Side-chain changes in a minibinder directed at CheW

The starting design is a 69-residue helical minibinder, with its third and fourth helices set against the chemotaxis protein CheW from an unclassified Roseateles. All structures and binding effects described here are predictions, not measurements.

Target sequence: MKRDDEPDDAQTRALAWREAFDQSFVRAPDDRKVERHDFLAIQAGGGRYALRLSEVTGLQALKSLTPCPSRRAELLGLSSFRGQVLPVYDLRVLLGSGTARERPAWWVAARDGPLGLAFDVFECHLRLPGDAIARAGAADSRLFTGETLRSGEQLRPIVSIPSILQRIREVVQQQRPQHLTEKN

Starting design: MSKEEYLKEVEEYLIEYGLEDKIEIVKNYSENKLRQVYEVFATLVAYLDDSPENREFIKKLFIKVLKNQ

This is the structural model for those sequences.
């Protein structure tokens, strides 16, 4: 049971806060010096994952989605972000994680490229030291999860948004009609 | 790809989809906006079956998207 804020005098609390702030640097040695990494803890299908906050530019409830008659199941449709239309992909399908029949409730826009990623649950923001990140097996561009994040007793694969972007661009390149390229 | 290459690819899509009247609009776009338009266009062309219904869907989308410039 933690009872660290006993003082109620505002002046005493301000001074104690400053001294506690200085002492927190001393009392948190190596863990305070490691780089801190920000993640979104999410669920997609039956799995729990993490997204690097540095790889996304927004988090929104998925309120409207223009359905798209895609022949590939990963593309759900189109949505607007900051006045731009983005393709929105089902992260559950991309990861092969569980049922993809329910409408996902949340989405993020990628920081680098016109890509939206939709998923079922936003759980929380996590800020963790670098030693919470571990490599998981050999990276596989199909799976997009070459790292894991440890948060307490939970392990979460970290989804690489750049790897997803690369795979989508490869799909686009393979499907592009030849007469629309300058490959000749 | 350079800005000129994005513009050329976007113009070719516009011509193919009967949107030649939008070419002057996209010529004024920045490289980042041209890349964004190109990638969305290319994605839809790649992901949707080539059918009259899907071509009309793509055309109607870009009529809406490009008129706001």
């Amino acid at each position: 049971m933690k009872r660290d804020d006993e003082p109620d005098d505002a002046q005493t609390r301000a001074l104690a806060w400053r001294e506690a702030f200085d002492q927190s640097f001393v009392r948190a040695p190596d863990d305070r010096k490691v780089e801190r990494h920000d993640f979104l803890a999410i669920q997609a299908g039956g799995g729990r994952y993490a997204l690097r906050l540095s790889e996304v530019t927004g988090l929104q409830a998925l309120k409207s989605l223009t359905p798209c008659p895609s022949r590939r199941a990963e593309l759900l449709g189109l949505s607007s972000f900051r006045g731009q239309v983005l393709p929105v992909y089902d992260l559950r399908v991309l990861l092969g994680s569980g049922t993809a029949r329910e409408r996902p409730a949340w989405w993020v826009a990628a920081r680098d490229g016109p890509l939206g990623l939709a998923f079922d649950v936003f759980e929380c923001h996590l800020r963790l030291p670098g030693d919470a990140i571990a490599r998981a097996g050999a990276a596989d561009s199909r799976l997009f999860t070459g790292e894991t994040l440890r948060s307490g007793e939970q392990l979460r694969p970290i989804v690489s948004i750049p790897s997803i972007l690369q795979r989508i661009r490869e799909v686009v390149q393979q499907q592009r009609p030849q007469h629309l390229t300058e490959k000749n | 790809m350079s800005k000129e290459e994005y513009l050329k690819e976007v113009e070719e899509y516009l011509i193919e989809y009967g949107l030649e009247d939008k070419i002057e609009i996209v010529k004024n776009y920045s490289e980042n906006k041209l890349r964004q338009v190109y990638e969305v266009f290319a994605t839809l062309v790649a992901y949707l079956d080539d059918s009259p219904e899907n071509r009309e869907f793509i055309k109607k989308l870009f009529i809406k998207v490009l008129k706001n410039q």

On helix 3, binder Tyr47 sits among target Arg72, Glu74, Leu75, Tyr89 and Val171, hydrogen bonding to Glu74 and, backbone to backbone, to Arg71. Binder Glu9, Glu39 and Asp49 form salt bridges with target Arg176, Arg169 and Arg71, respectively. Helix 4 covers target Cys68, Pro69, Leu78 and Val85.

Design 1 makes the binder changes p.Glu12Leu + p.Gln36Lys + p.Glu39Arg, and the modelled interaction gets much weaker. No reliable placement emerges, so the new contacts are unknown. Binder Glu39 had paired with target Arg169, and an arginine there would plausibly be repelled, though the other changes may contribute.

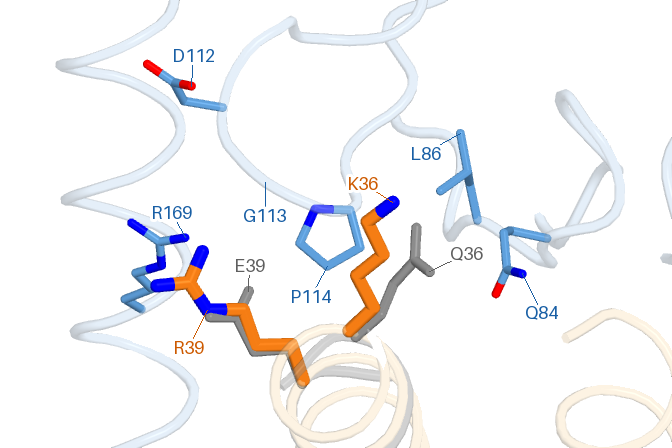
Binder p.Glu39Arg + p.Gln36Lys, overlaid on the earlier pose near target Gln84, Pro114 and Arg169, with old side chains gray, new ones orange and target residues blue. Throughout, dashed lines are the polar contacts of just the one model drawn; the text counts only contacts that most of the models share.

Design 2, p.Glu12Asn + p.Gln36Tyr, is superior by the score. Binder Gln36 only skimmed the target, whereas Tyr36 rests against target Gln84 and Pro114 and hydrogen bonds to the Val85 backbone. Binder Asn12 makes no lasting contact. The ring's broader surface may help, but its effect is not isolated. This design becomes the running best.

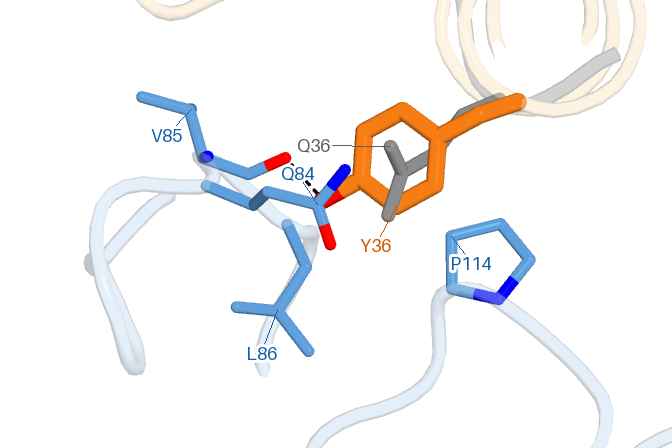
Binder p.Gln36Tyr beside target Gln84, Val85, Leu86 and Pro114.

With p.Ala42Met + p.Ala46Ser, design 3 leaves the modelled interaction about the same. Binder Met42 reaches target Val172 and Arg176, and Ser46 adds hydrogen bonds to target Arg71 and Val172. Meanwhile binder Glu9 loses its salt bridge and Tyr13 leaves target Leu180, perhaps offsetting those gains. Neither change is kept.

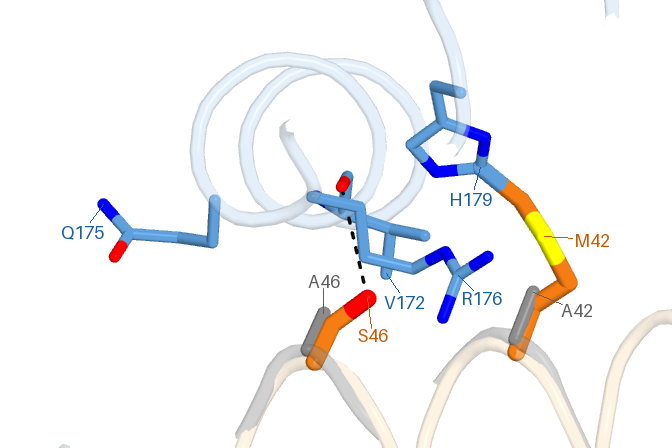
Binder p.Ala46Ser + p.Ala42Met near target Val172, Gln175 and Arg176.

Design 4 carries p.Val40Ala + p.Leu44Tyr and is inferior by the score. Binder Ala40 still meets target Pro114. Binder Tyr44 keeps leucine's contact with target Leu78, adds Pro87 and hydrogen bonds to the Val85 backbone. However, binder Tyr36 loses its own bond to that backbone, and Thr43 leaves target Pro87. The larger ring may displace its neighbours, and the pair is dropped.

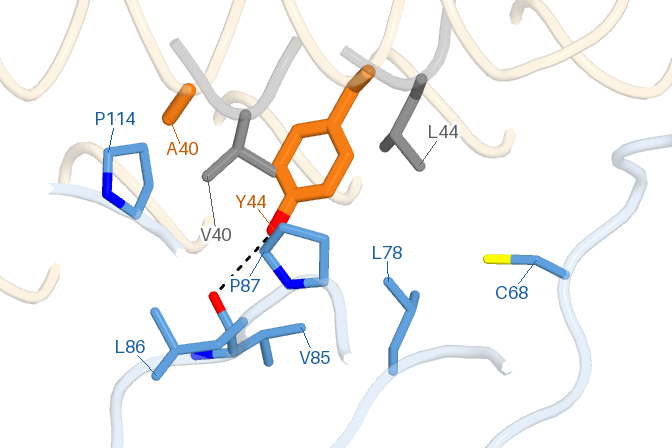
Binder p.Leu44Tyr + p.Val40Ala among target Leu78, Val85, Pro87 and Pro114.

In design 5, p.Tyr13Arg + p.Phe57Leu, the score is essentially level. Binder Arg13 gives up the tyrosine's contact with target Leu180, and Leu57 retains target Pro69 but not Cys68. Neither aromatic ring appears essential. Design 2 remains the running best.

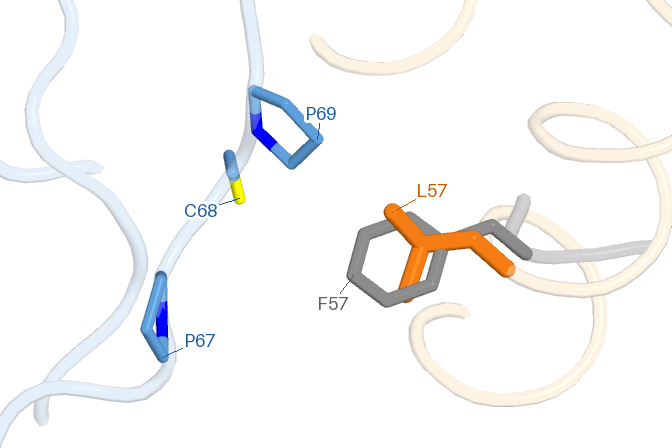
Binder p.Phe57Leu beside target Pro67, Cys68 and Pro69.

Design 6 introduces p.Glu9Met + p.Glu16Asp + p.Phe57Ile, and the modelled interaction gets stronger. Binder Met9 forfeits the salt bridge to target Arg176, Asp16 stays against target Leu180 without a steady hydrogen bond to His179, and Ile57 keeps only target Pro69. Binder Lys64 gains target Thr66, but it also did so in design 5. These contacts do not explain the improvement. All three changes enter the running best.

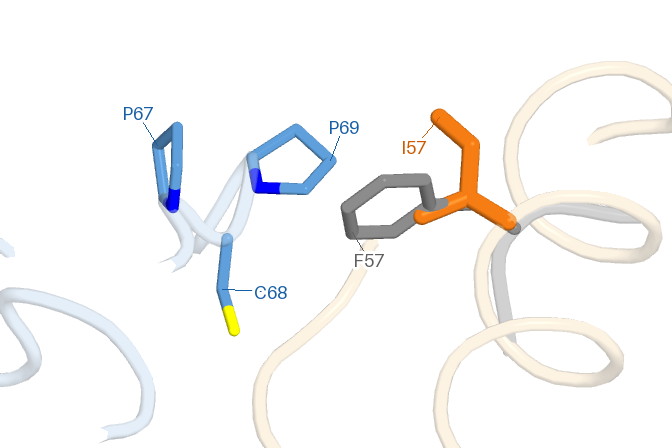
Binder p.Phe57Ile beside target Pro67, Cys68 and Pro69.

Design 7, p.Leu48Ala + p.Asn54Asp + p.Asn68Ser, is superior by the score to design 6. Binder Ala48 holds target Pro69 with a smaller side chain, and Asp54 settles against the same proline, which Asn54 only grazed. Binder Ser68 keeps target Val85, hydrogen bonds to its backbone and adds Gln84. Binder Leu44 and Leu61 also gain target Cys68, and binder Tyr47 gains target Ser70. This suggests a closer fit to that loop, although no single change can be credited. Design 7 is now the running best.

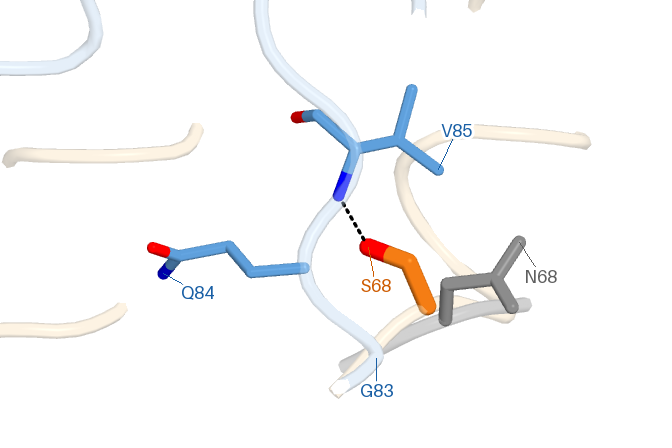
Binder p.Asn68Ser near target Gly83, Gln84 and Val85.

For design 8, p.Tyr36Gln + p.Thr43Ile + p.Asp54His, the modelled interaction hardly moves. Binder Gln36 trades the ring's packing for a hydrogen bond to target Gln84. The more hydrophobic Ile43 adds target Ile168 to Pro87, and binder His54 stays on target Pro69. Binder Asp49 loses its salt bridge and Ser68 its hydrogen bond, so gains and losses may balance. The changes are not retained.

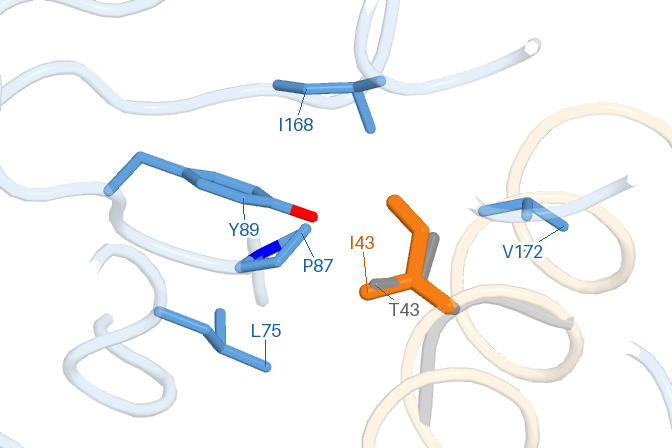
Binder p.Thr43Ile among target Leu75, Pro87, Tyr89, Ile168 and Val172.

Design 9 combines p.Ala48Phe + p.Asp54Asn and is far inferior by the score. Binder Phe48 spreads over target Cys68, Pro69 and Ser70, where alanine met only the proline. Yet binder Asn54 draws back from that proline, and Tyr47 loses target Ser70. A bulky ring may hold the binder off this loop, though the return to asparagine could share the cost. Design 7 stands.

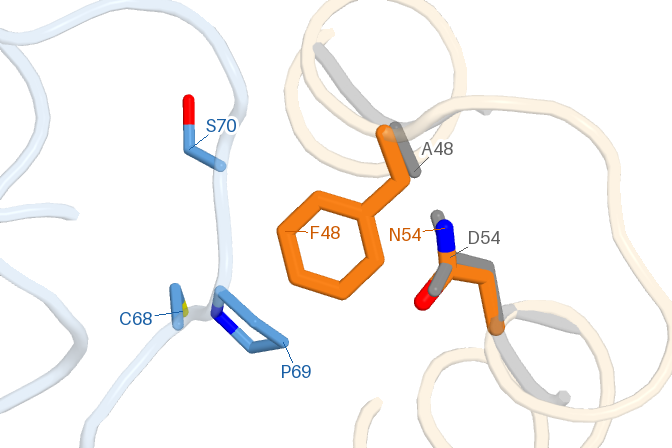
Binder p.Ala48Phe + p.Asp54Asn at target Cys68, Pro69 and Ser70.

The modelled interaction for design 10, p.Arg35Tyr + p.Glu39Ala + p.Ala48Glu, gets weaker. Binder Tyr35 removes a positive charge near target Arg169 and contacts Pro114, but Ala39 cannot form the salt bridge to that arginine. Binder Glu48 keeps target Pro69 and adds a backbone hydrogen bond to Arg71, while binder Val40 shifts from target Pro87 and Pro114 to Leu78. The missing acid at position 39 or the larger, charged residue at 48 could be responsible. The set is discarded.

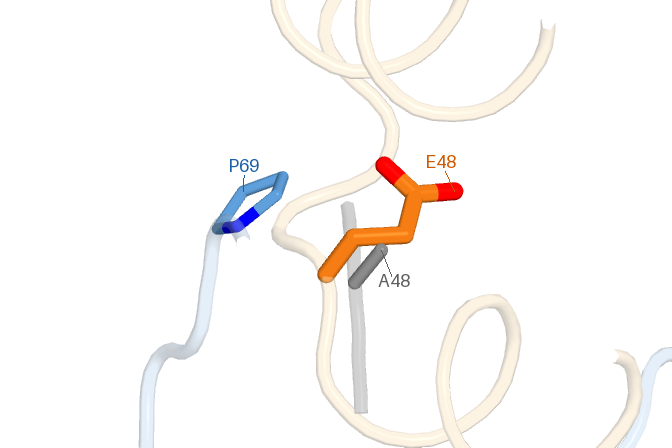
Binder p.Ala48Glu beside target Pro69.

Design 11 makes p.Asn12Val + p.Leu44Ser + p.Tyr47Arg, and the modelled interaction gets much weaker. Binder Val12 has no persistent contact, and Ser44 only brushes target Cys68 and Leu78, which leucine covered. Binder Arg47 meets target Arg72 and Gln175 but loses the tyrosine's hydrogen bonds and its contacts with Leu75, Tyr89 and Val171. A positive charge probably suits this partly hydrophobic, arginine-flanked pocket poorly, and serine removes nonpolar surface nearby. None of the changes is kept.

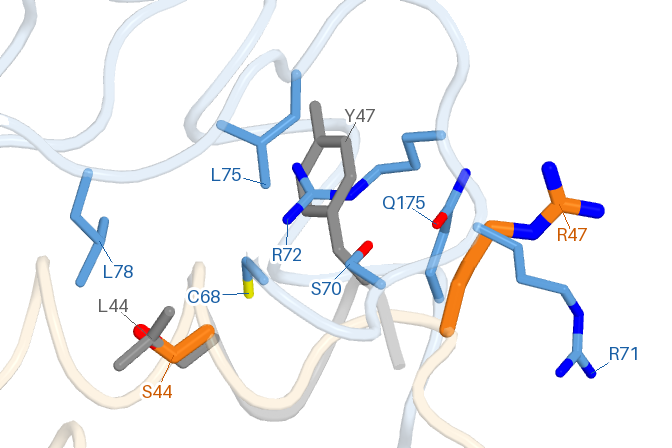
Binder p.Tyr47Arg + p.Leu44Ser among target Cys68, Arg71, Arg72, Leu75, Leu78 and Gln175.

Design 12, p.Met9Asn + p.Leu61Met, scores about the same as the running best. Binder position 9 stays peripheral. The flexible Met61 preserves leucine's contacts with target Cys68 and Leu78 and adds Pro69, while binder Lys64 leaves target Thr66 and binder Ser68 loses its hydrogen bond. Methionine seems an acceptable substitute but is not adopted.

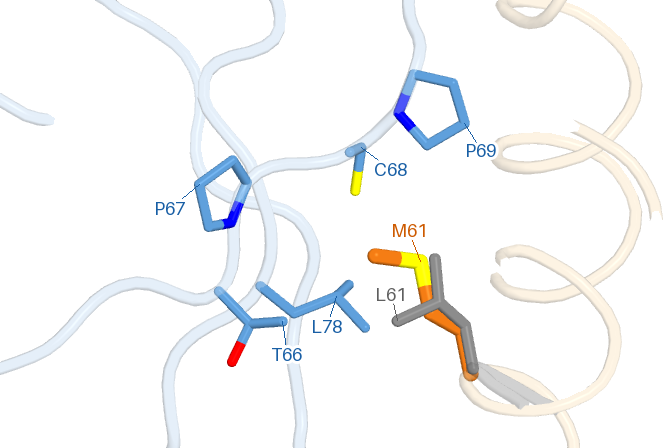
Binder p.Leu61Met near target Thr66, Cys68, Pro69 and Leu78.

With p.Tyr13Trp + p.Glu39Asp, design 13 shows no clear shift in the modelled interaction. Binder Trp13 loses target Leu180, and the shorter Asp39 keeps target Pro114 without bridging to Arg169. Binder Tyr36 and Lys64 gain target Val85. The salt bridge therefore looks dispensable here, where the negative charge remains. The running best is unchanged.

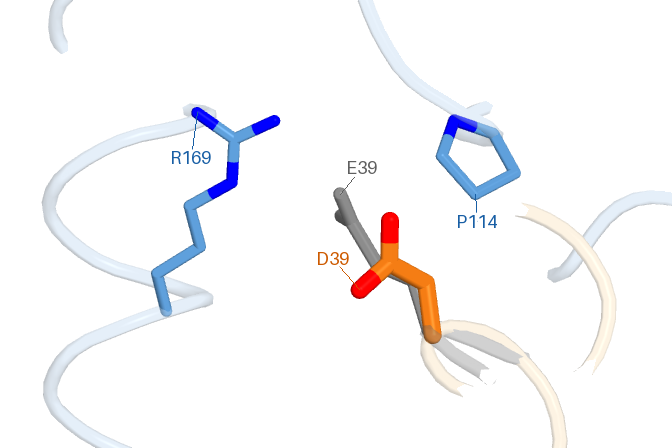
Binder p.Glu39Asp near target Pro114 and Arg169.

Design 14 carries p.Ile57Leu + p.Leu61Phe + p.Ser68Asp and proves inferior by the score. Binder Leu57 still meets target Pro69, and Phe61 extends to target Thr66 and Pro69. Binder Asp68 keeps target Val85 but loses Gln84 and the backbone hydrogen bond. That bond also disappeared at no evident cost in designs 8, 12 and 13, so the ring's bulk or the new charge may matter more. These changes are set aside.

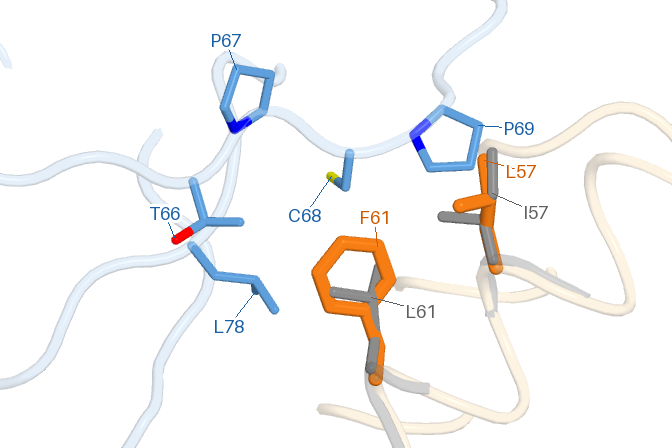
Binder p.Leu61Phe + p.Ile57Leu near target Thr66, Cys68, Pro69 and Leu78.

Design 15, p.Glu39Asp + p.Val45Tyr + p.Ala46Tyr, leaves the score roughly where it was. This time binder Asp39 does bridge to target Arg169. Binder Tyr45 loses valine's contact with target Pro177. Binder Tyr46 adds target Val171 and a backbone hydrogen bond to Arg71, but binder Tyr47 gives up Val171. Contacts appear to be redistributed without net benefit, and design 7 stays.

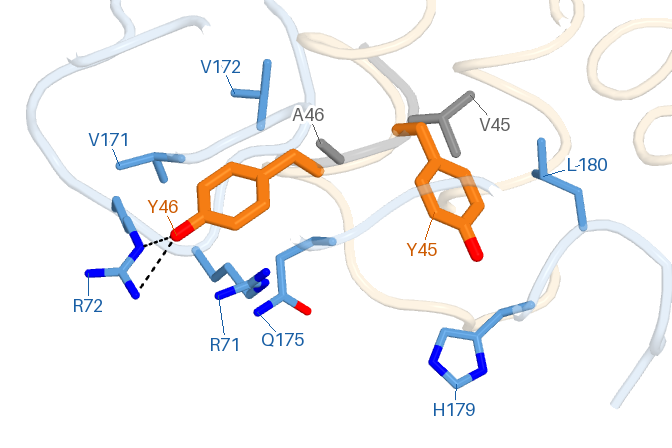
Binder p.Ala46Tyr + p.Val45Tyr near target Arg71, Val171, Val172 and Gln175.

In design 16, p.Met9Ala + p.Tyr36Phe + p.Leu44Val, the modelled interaction is about unchanged. Binder Ala9 has no regular contact. Binder Phe36 retains target Gln84 and Pro114 and adds Leu86, suggesting that the tyrosine hydroxyl is unnecessary. The shorter Val44 only lightly meets target Cys68 and Leu78, yet is tolerated in this combination. The changes are not carried forward.

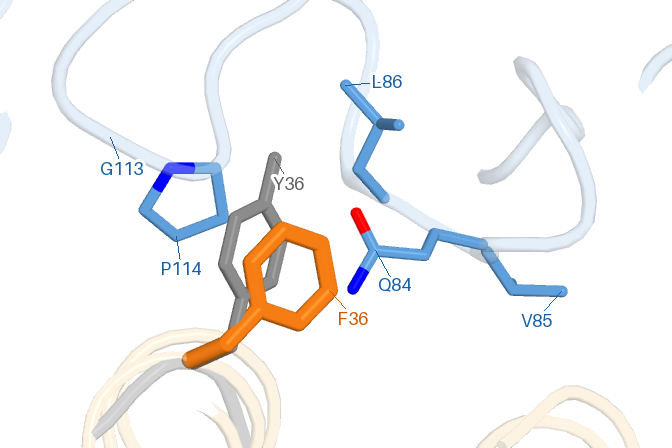
Binder p.Tyr36Phe beside target Gln84, Val85, Leu86 and Pro114.

The overall best is design 7, which is far superior to the start by the score and has a confidently predicted interface. It carries p.Glu9Met + p.Glu12Asn + p.Glu16Asp + p.Gln36Tyr + p.Leu48Ala + p.Asn54Asp + p.Phe57Ile + p.Asn68Ser.

Final design: MSKEEYLKMVENYLIDYGLEDKIEIVKNYSENKLRYVYEVFATLVAYADDSPEDREIIKKLFIKVLKSQ

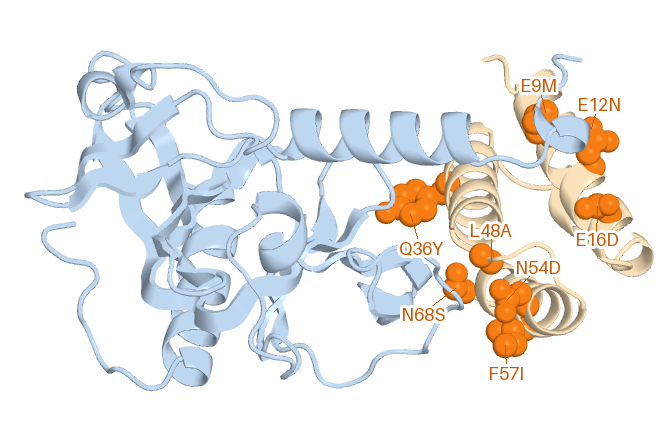
The whole final complex, with the target pale blue, the binder pale orange and side chains that differ from the start as orange spheres.

Because every design combines changes, preferences at single positions are inferences. The predictions favor a binder centred on helix 3, with Tyr47 filling the pocket at target Leu75, Tyr89 and Val171 and hydrogen bonding to Glu74. They favor an acid at binder position 39, facing target Arg169, and accommodate tyrosine or phenylalanine at 36, against target Gln84 and Pro114, although glutamine also serves in one combination.

Along target Cys68, Pro69 and Leu78, the predictions favor modest side chains on the binder: alanine at 48, leucine or valine at 44, isoleucine at 57, and leucine or methionine at 61. Aspartate or histidine suits binder position 54, and serine fits at 68 beside target Val85. Binder positions 9, 13 and 46 accept varied residues. The changes to avoid, each seen in a design with weaker predicted binding, are arginine at 39 or 47, alanine at 39, serine at 44, glutamate at 48, aspartate at 68, and aromatic rings at 44, 48 or 61, even when those rings touch more of the target.